Client: The target is a putative membrane protein from Chitinophaga, possibly just one domain of it: MKNLQNFYRGLILLFILFSCNNNKSPDSVKSAKDSNAMKIRNERTIKQPTDTLALIPTKADADFLVNAASGGMMEVQLGQLAQTNSTNKRVKAFGAMMVKDHGERNEKLKALASSKNITLPIAISNRQQKIVKSLQKRKGADFDRAYIRTMVSDHKGDIKDFEKEGSKGTDPQIMAFANNNLEMLHKHLDSAYILQNVLGIYDTKKIYPPLKLTYH

The starting design is an 89-residue minibinder: MEIKEIAKELLKEIFKNIGVEVPEDKELEELVEKLMEEKPQRMKVKYIDKKGEEKEKKIYLLMVIPYDEEENPKKIVVRVNEKYYILEL

Here is the predicted structure of the unmutated complex.
Amino acid sequence: MKNLQNFYRGLILLFILFSCNNNKSPDSVKSAKDSNAMKIRNERTIKQPTDTLALIPTKADADFLVNAASGGMMEVQLGQLAQTNSTNKRVKAFGAMMVKDHGERNEKLKALASSKNITLPIAISNRQQKIVKSLQKRKGADFDRAYIRTMVSDHKGDIKDFEKEGSKGTDPQIMAFANNNLEMLHKHLDSAYILQNVLGIYDTKKIYPPLKLTYH
Amino acid sequence: MEIKEIAKELLKEIFKNIGVEVPEDKELEELVEKLMEEKPQRMKVKYIDKKGEEKEKKIYLLMVIPYDEEENPKKIVVRVNEKYYILEL
Repeated sequence: MKNLQNFYRGLILLFILFSCNNNKSPDSVKSAKDSNAMKIRNERTIKQPTDTLALIPTKADADFLVNAASGGMMEVQLGQLAQTNSTNKRVKAFGAMMVKDHGERNEKLKALASSKNITLPIAISNRQQKIVKSLQKRKGADFDRAYIRTMVSDHKGDIKDFEKEGSKGTDPQIMAFANNNLEMLHKHLDSAYILQNVLGIYDTKKIYPPLKLTYH
Repeated sequence: MEIKEIAKELLKEIFKNIGVEVPEDKELEELVEKLMEEKPQRMKVKYIDKKGEEKEKKIYLLMVIPYDEEENPKKIVVRVNEKYYILEL
């Protein structure tokens, strides 16, 4: 049937156009934060009793979960990319650890966010997409250098954010999630520092002069 | 000199260079063993400030000893917070 074949061609073309438009979609992280801000404001208005206001997550608590979800998705994507773009056995193993540990954390985060009526982003931020695309272009030692630098910077930021939520958050379950993940984040940063040293990825301005040492 | 002894002497010189009290030999031996296993150390160290007062601070220590294909150590890399000390072997 010619009409059915043209219908399928129309669907394929529409799907291609939709896919192109998705590449230029608004920032998924910003959209999730805006949605949560509106939901939290509405929920505080509807539920009313002051006792229940203390049980509603703040915008800061919601933003923490959104940022953690977005960061975890990027770390899974970059860890997967290490399997194809690195030739270093230890970098590949580090990437596999990122996929496993952040993948498992992302599932727990989804459950927690759902229980709090918090919308999570469906994709990583536009800034994070640029980071992923930049690393996709790199291979071998060039990939390893950029990847490990990114992982050090990213995990330092995550630790700060998780410490802040764990100590200064409002929702006890979100605070507990943050605190319970600090050990994993420190393990990841330690592993990234080890690889930074193994790969010789040093800031030359931070290398101290050789020490005088006599050995035999 | 064994790589462990070289690492120990390097760590002593690093502590002197950053102006902190060098741990007692037994504590230093245990520290070197952990560092050679690539176990980062988060520890309190003592120092004398500009006013002559004894103070404490926390440091992060990490040691890596890369080996070549013949299992010879090439260098000792020690990270102290954001700074590096490198000894070529």

Where do they meet?

Consultant: The binder's strands cover a helical patch of the target that includes D190, Y193, I194, Q196 and N197. Its fourth strand pairs with the backbone of a target loop at K206 and Y208, and its first helix meets target L211, L213 and Y215. Residues numbered 90 or above are always the target's. All structures and binding outcomes here are computed predictions, not measurements.

Client: Does Y84->R enhance binding to the target?

Consultant: Yes, it enhances predicted binding and becomes the incumbent, the design we build on. On the fourth strand, arginine keeps tyrosine's backbone pairing, hydrogen bond to target Q196 and contact with Y202. It gives up packing against K206 and I207 and adds a hydrogen bond to N197. A flexible chain may fit here better than a ring.

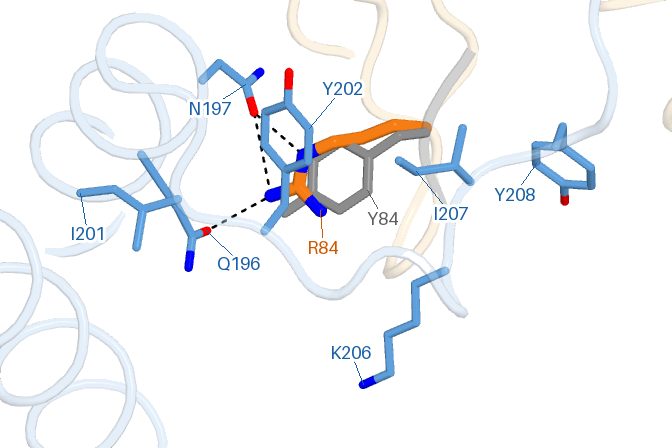
Y84->R beside target Q196, N197 and Y202, with the old side chain gray, the new one orange and target residues blue. In every panel, a dashed line is a polar contact in that particular model; only those that persist from model to model count as bonds in the text.

Client: If E82->D + R84->Y went in, would the complex be more or less stable?

Consultant: Less stable in the prediction, so the incumbent stays. The shorter acid at loop position 82 still forms a salt bridge with target K156, while tyrosine loses the bond to N197. Undoing the earlier gain is the likely cause, though aspartate may contribute.

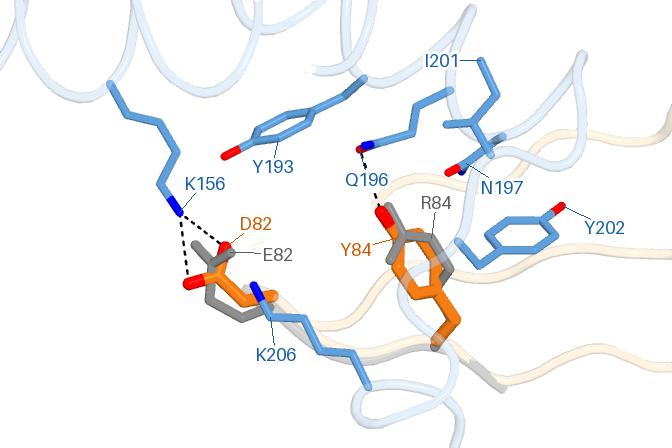
E82->D + R84->Y with target K156, Q196, N197 and Y202.

Client: Relative to the incumbent, is I6->Y + R84->F a tighter or looser binder?

Consultant: Looser, as modelled. Tyrosine on the first helix makes fuller contact with target Y215, but phenylalanine's ring cannot hydrogen-bond to Q196 or N197, and binder N17 loses touch with L211. The two mutations' effects cannot be separated, and neither is kept.

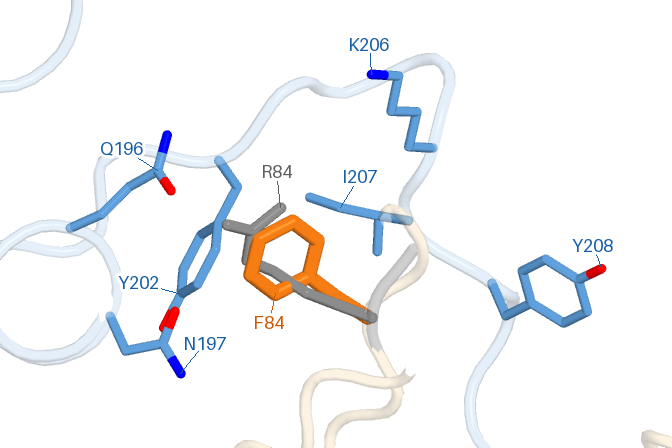
R84->F among target Q196, N197, Y202 and I207.

Client: Does N17->D + Y60->R make the association less stable?

Consultant: Yes, it is predicted to be far less stable, with no reliable bound arrangement. In the incumbent, N17 on the first helix touches target L211, while Y60 on the second strand hydrogen-bonds to D190 and lies against Y193. A charge beside leucine or the loss of the ring could each be costly.

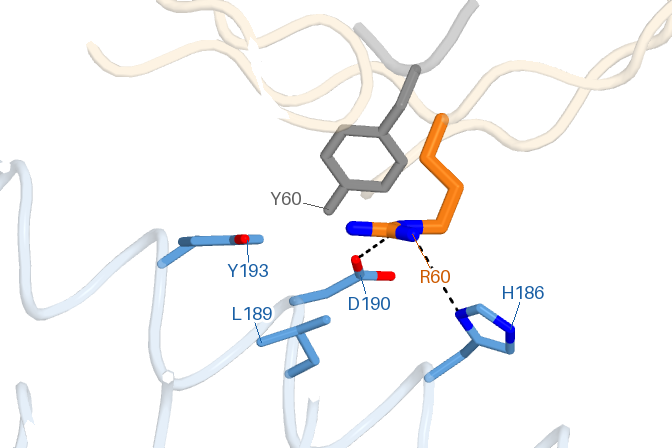
Y60->R near target H186, D190 and Y193.

Client: Does P40->N enhance binding?

Consultant: No, it greatly reduces predicted binding, and the mutant cannot be placed with confidence. The proline sits in a binder loop against target D190. Its rigidity may hold that loop in shape.

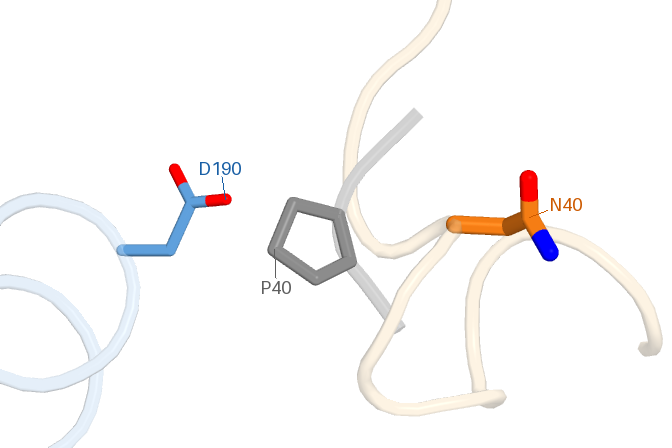
P40->N beside target D190, with the mutant laid onto the incumbent's pose.

Client: With R42->Y + L62->M, would the complex be more or less stable?

Consultant: Far less stable, by prediction, and its geometry is uncertain. The mutations remove the first-strand charge that pairs with target D190 and reshape a second-strand side chain resting on Y193 and I194. Either could be responsible, and the incumbent still carries only Y84->R.

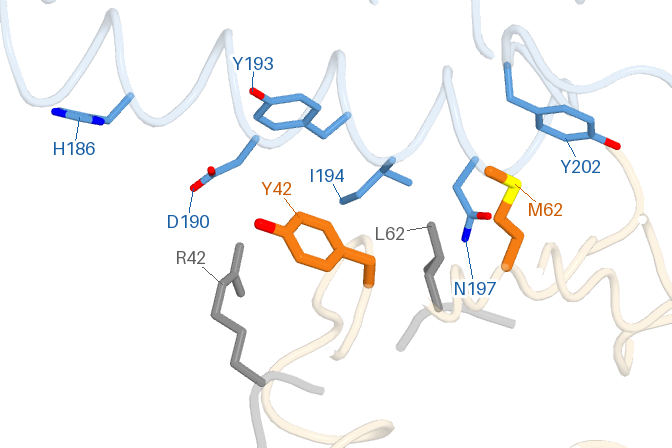
R42->Y + L62->M with target D190, Y193 and I194.

Client: Is V64->T tighter or looser than the incumbent?

Consultant: Tighter, as computed, and it is carried forward. Valine on the second strand touches target I194, N197 and V198. Threonine is similar in size, but concentrates its contact on N197 and adds a hydrogen bond there. A small polar group may suit that amide neighbour.

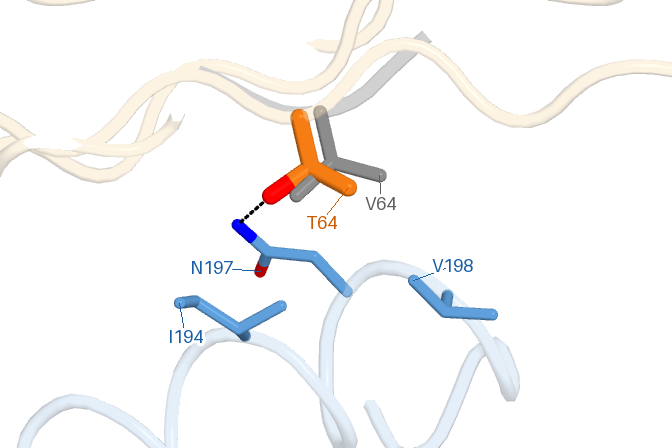
V64->T facing target I194, N197 and V198.

Client: Does L62->I + R79->Q destabilize the association?

Consultant: No, the modelled association becomes more stable, and both join the incumbent. Isoleucine keeps leucine's contacts with target Y193 and I194. On the third strand, glutamine still lies against Y193, hydrogen-bonds to N197 instead of Q196, and removes a positive charge near K156. Binder E82 gains a salt bridge to K206, while T64 trades its N197 hydrogen bond for contact with I194. Relief of charge repulsion is plausible, but neither mutation can take sole credit.

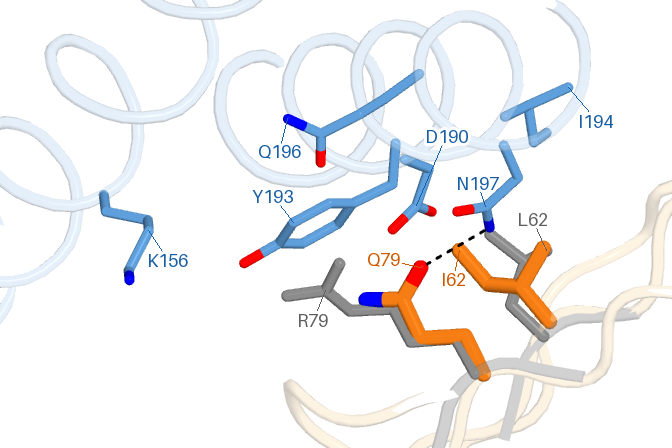
L62->I + R79->Q with target K156, Y193, I194 and N197.

Client: Does Q79->T improve binding?

Consultant: No, it lowers predicted binding, so glutamine stays. Threonine keeps the hydrogen bond to target N197 but loses contact with Y193, probably because it is too short. A new bond from binder K75 to Y202 apparently does not compensate.

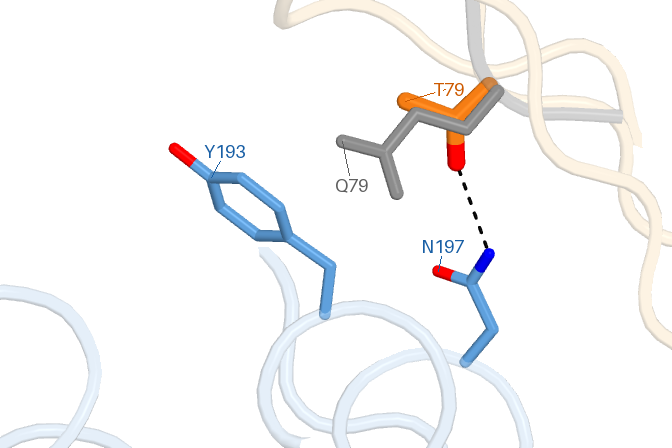
Q79->T beside target Y193 and N197.

Client: If Y60->H went in, would the complex gain or lose stability?

Consultant: It is expected to be about equally stable, and tyrosine stays. Histidine preserves the hydrogen bond to target D190 and the contact with Y193, suggesting that either polar ring serves. Binder R42 picks up H186, while I62 and T64 lose contact with I194.

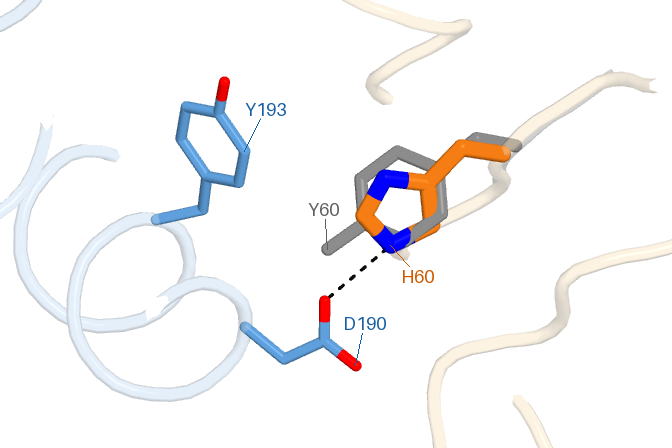
Y60->H against target D190 and Y193.

Client: Compared with the incumbent, is Q79->R + R84->Y tighter or looser?

Consultant: Far looser, in the prediction. Both positions lose their side-chain hydrogen bonds, 79 to target N197 and 84 to Q196 and N197, although the backbone pairing and contacts with Y193 and Y202 survive. Losing those bonds together may be what hurts.

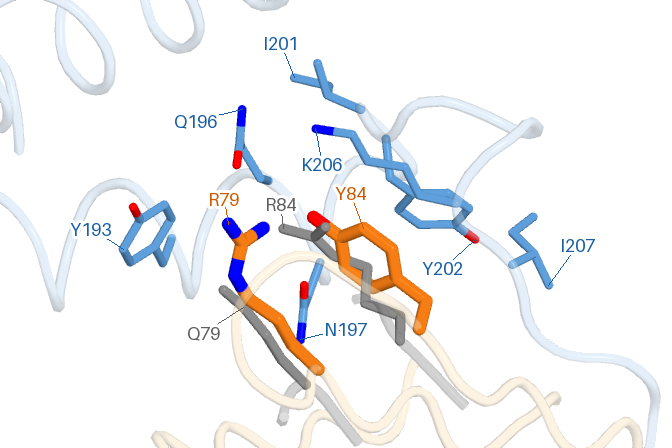
Q79->R + R84->Y with target Y193, Q196, N197 and Y202.

Client: Does K75->L make the association less stable?

Consultant: No, computed stability is about the same, and the mutation is not kept. This third-strand lysine only grazes target Y202, and leucine finds no lasting contact, so the position seems peripheral.

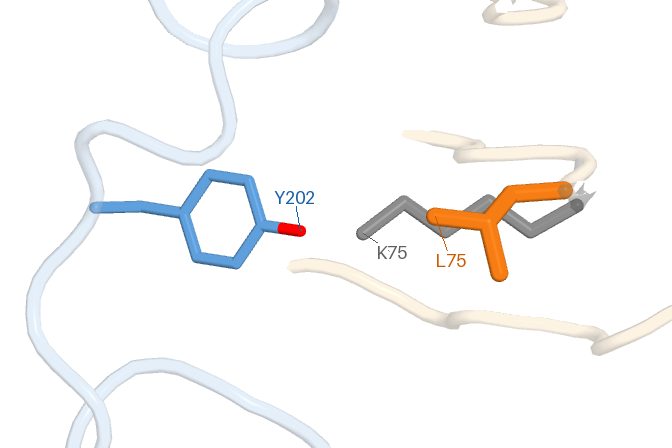
K75->L near target Y202.

Client: Does P40->R strengthen binding?

Consultant: No, it sharply reduces predicted binding. Arginine gains a salt bridge to target D190, and binder K39 now touches I194. However, binder E38 loses its salt bridge to R90 and its contact with I194, and Y60 comes off Y193. As with asparagine, removing proline may disturb the loop.

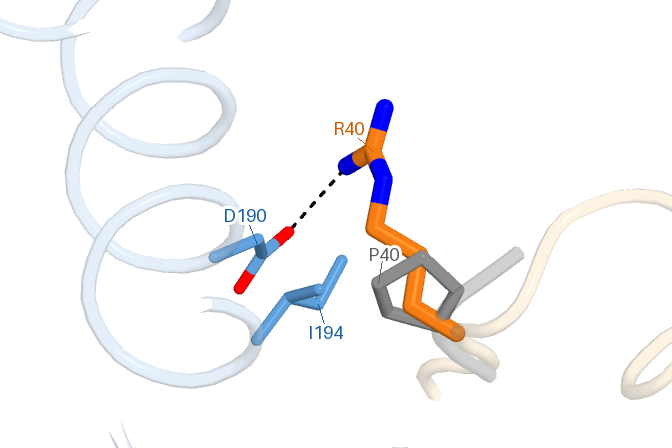
P40->R with target D190 and I194.

Client: Would L10->M leave the complex more or less stable?

Consultant: About equally stable, as modelled, so leucine stays. From the first helix, leucine just brushes target L211 and L213. Methionine settles against L211, but that extra nonpolar contact brings no evident gain.

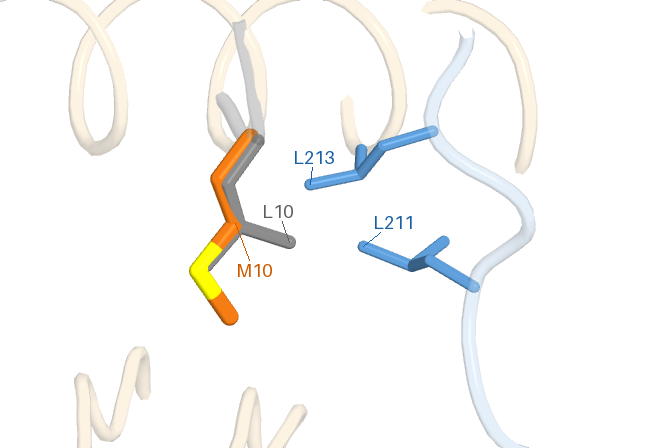
L10->M beside target L211 and L213.

Client: Is R84->M a tighter or looser binder than the incumbent?

Consultant: Neither; predicted affinity is about the same, and arginine stays. Methionine keeps the backbone pairing and contact with target Y202, which binder V77 now also touches, but loses the bonds to Q196 and N197. Those bonds therefore look dispensable in this design, and a long, flexible shape may matter more.

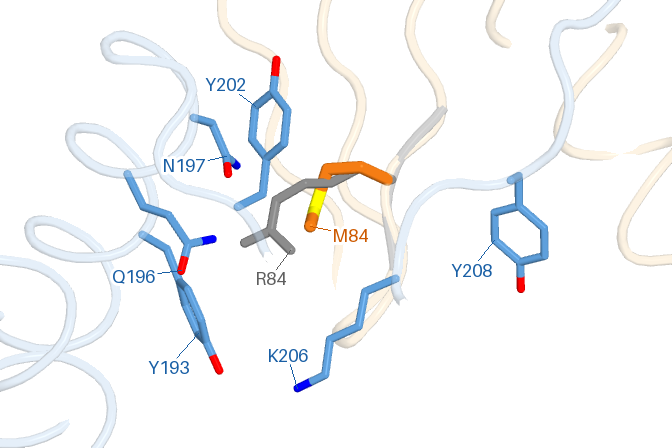
R84->M among target Q196, N197 and Y202.

Client: Which design comes out best overall?

Consultant: The one with L62->I + V64->T + R79->Q + Y84->R, predicted to bind far better than the start, with a confidently modelled interface: MEIKEIAKELLKEIFKNIGVEVPEDKELEELVEKLMEEKPQRMKVKYIDKKGEEKEKKIYLIMTIPYDEEENPKKIVVQVNEKRYILEL

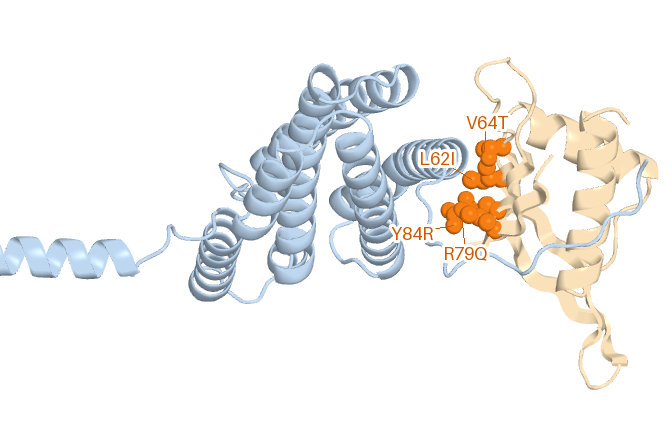
The final complex, with the target pale blue, the binder pale orange and side chains that differ from the start as orange spheres.

Client: What does this target want from a binder?

Consultant: Around target Y193, I194 and N197, the predictions favor a small polar threonine at binder position 64, and isoleucine at 62 together with a neutral glutamine at 79 that reaches both Y193 and N197. At 84, where the backbone pairs with the target loop, they favor a flexible arginine or methionine against Y202. Around target D190, they favor proline at 40, a hydrogen-bonding ring at 60 and probably arginine at 42.

They disfavor replacing that proline, even to gain a salt bridge, shortening 79 to threonine, or putting tyrosine at 84. Phenylalanine at 84 and arginine at 60 or 79 also look unfavorable, though that evidence comes only from paired mutations.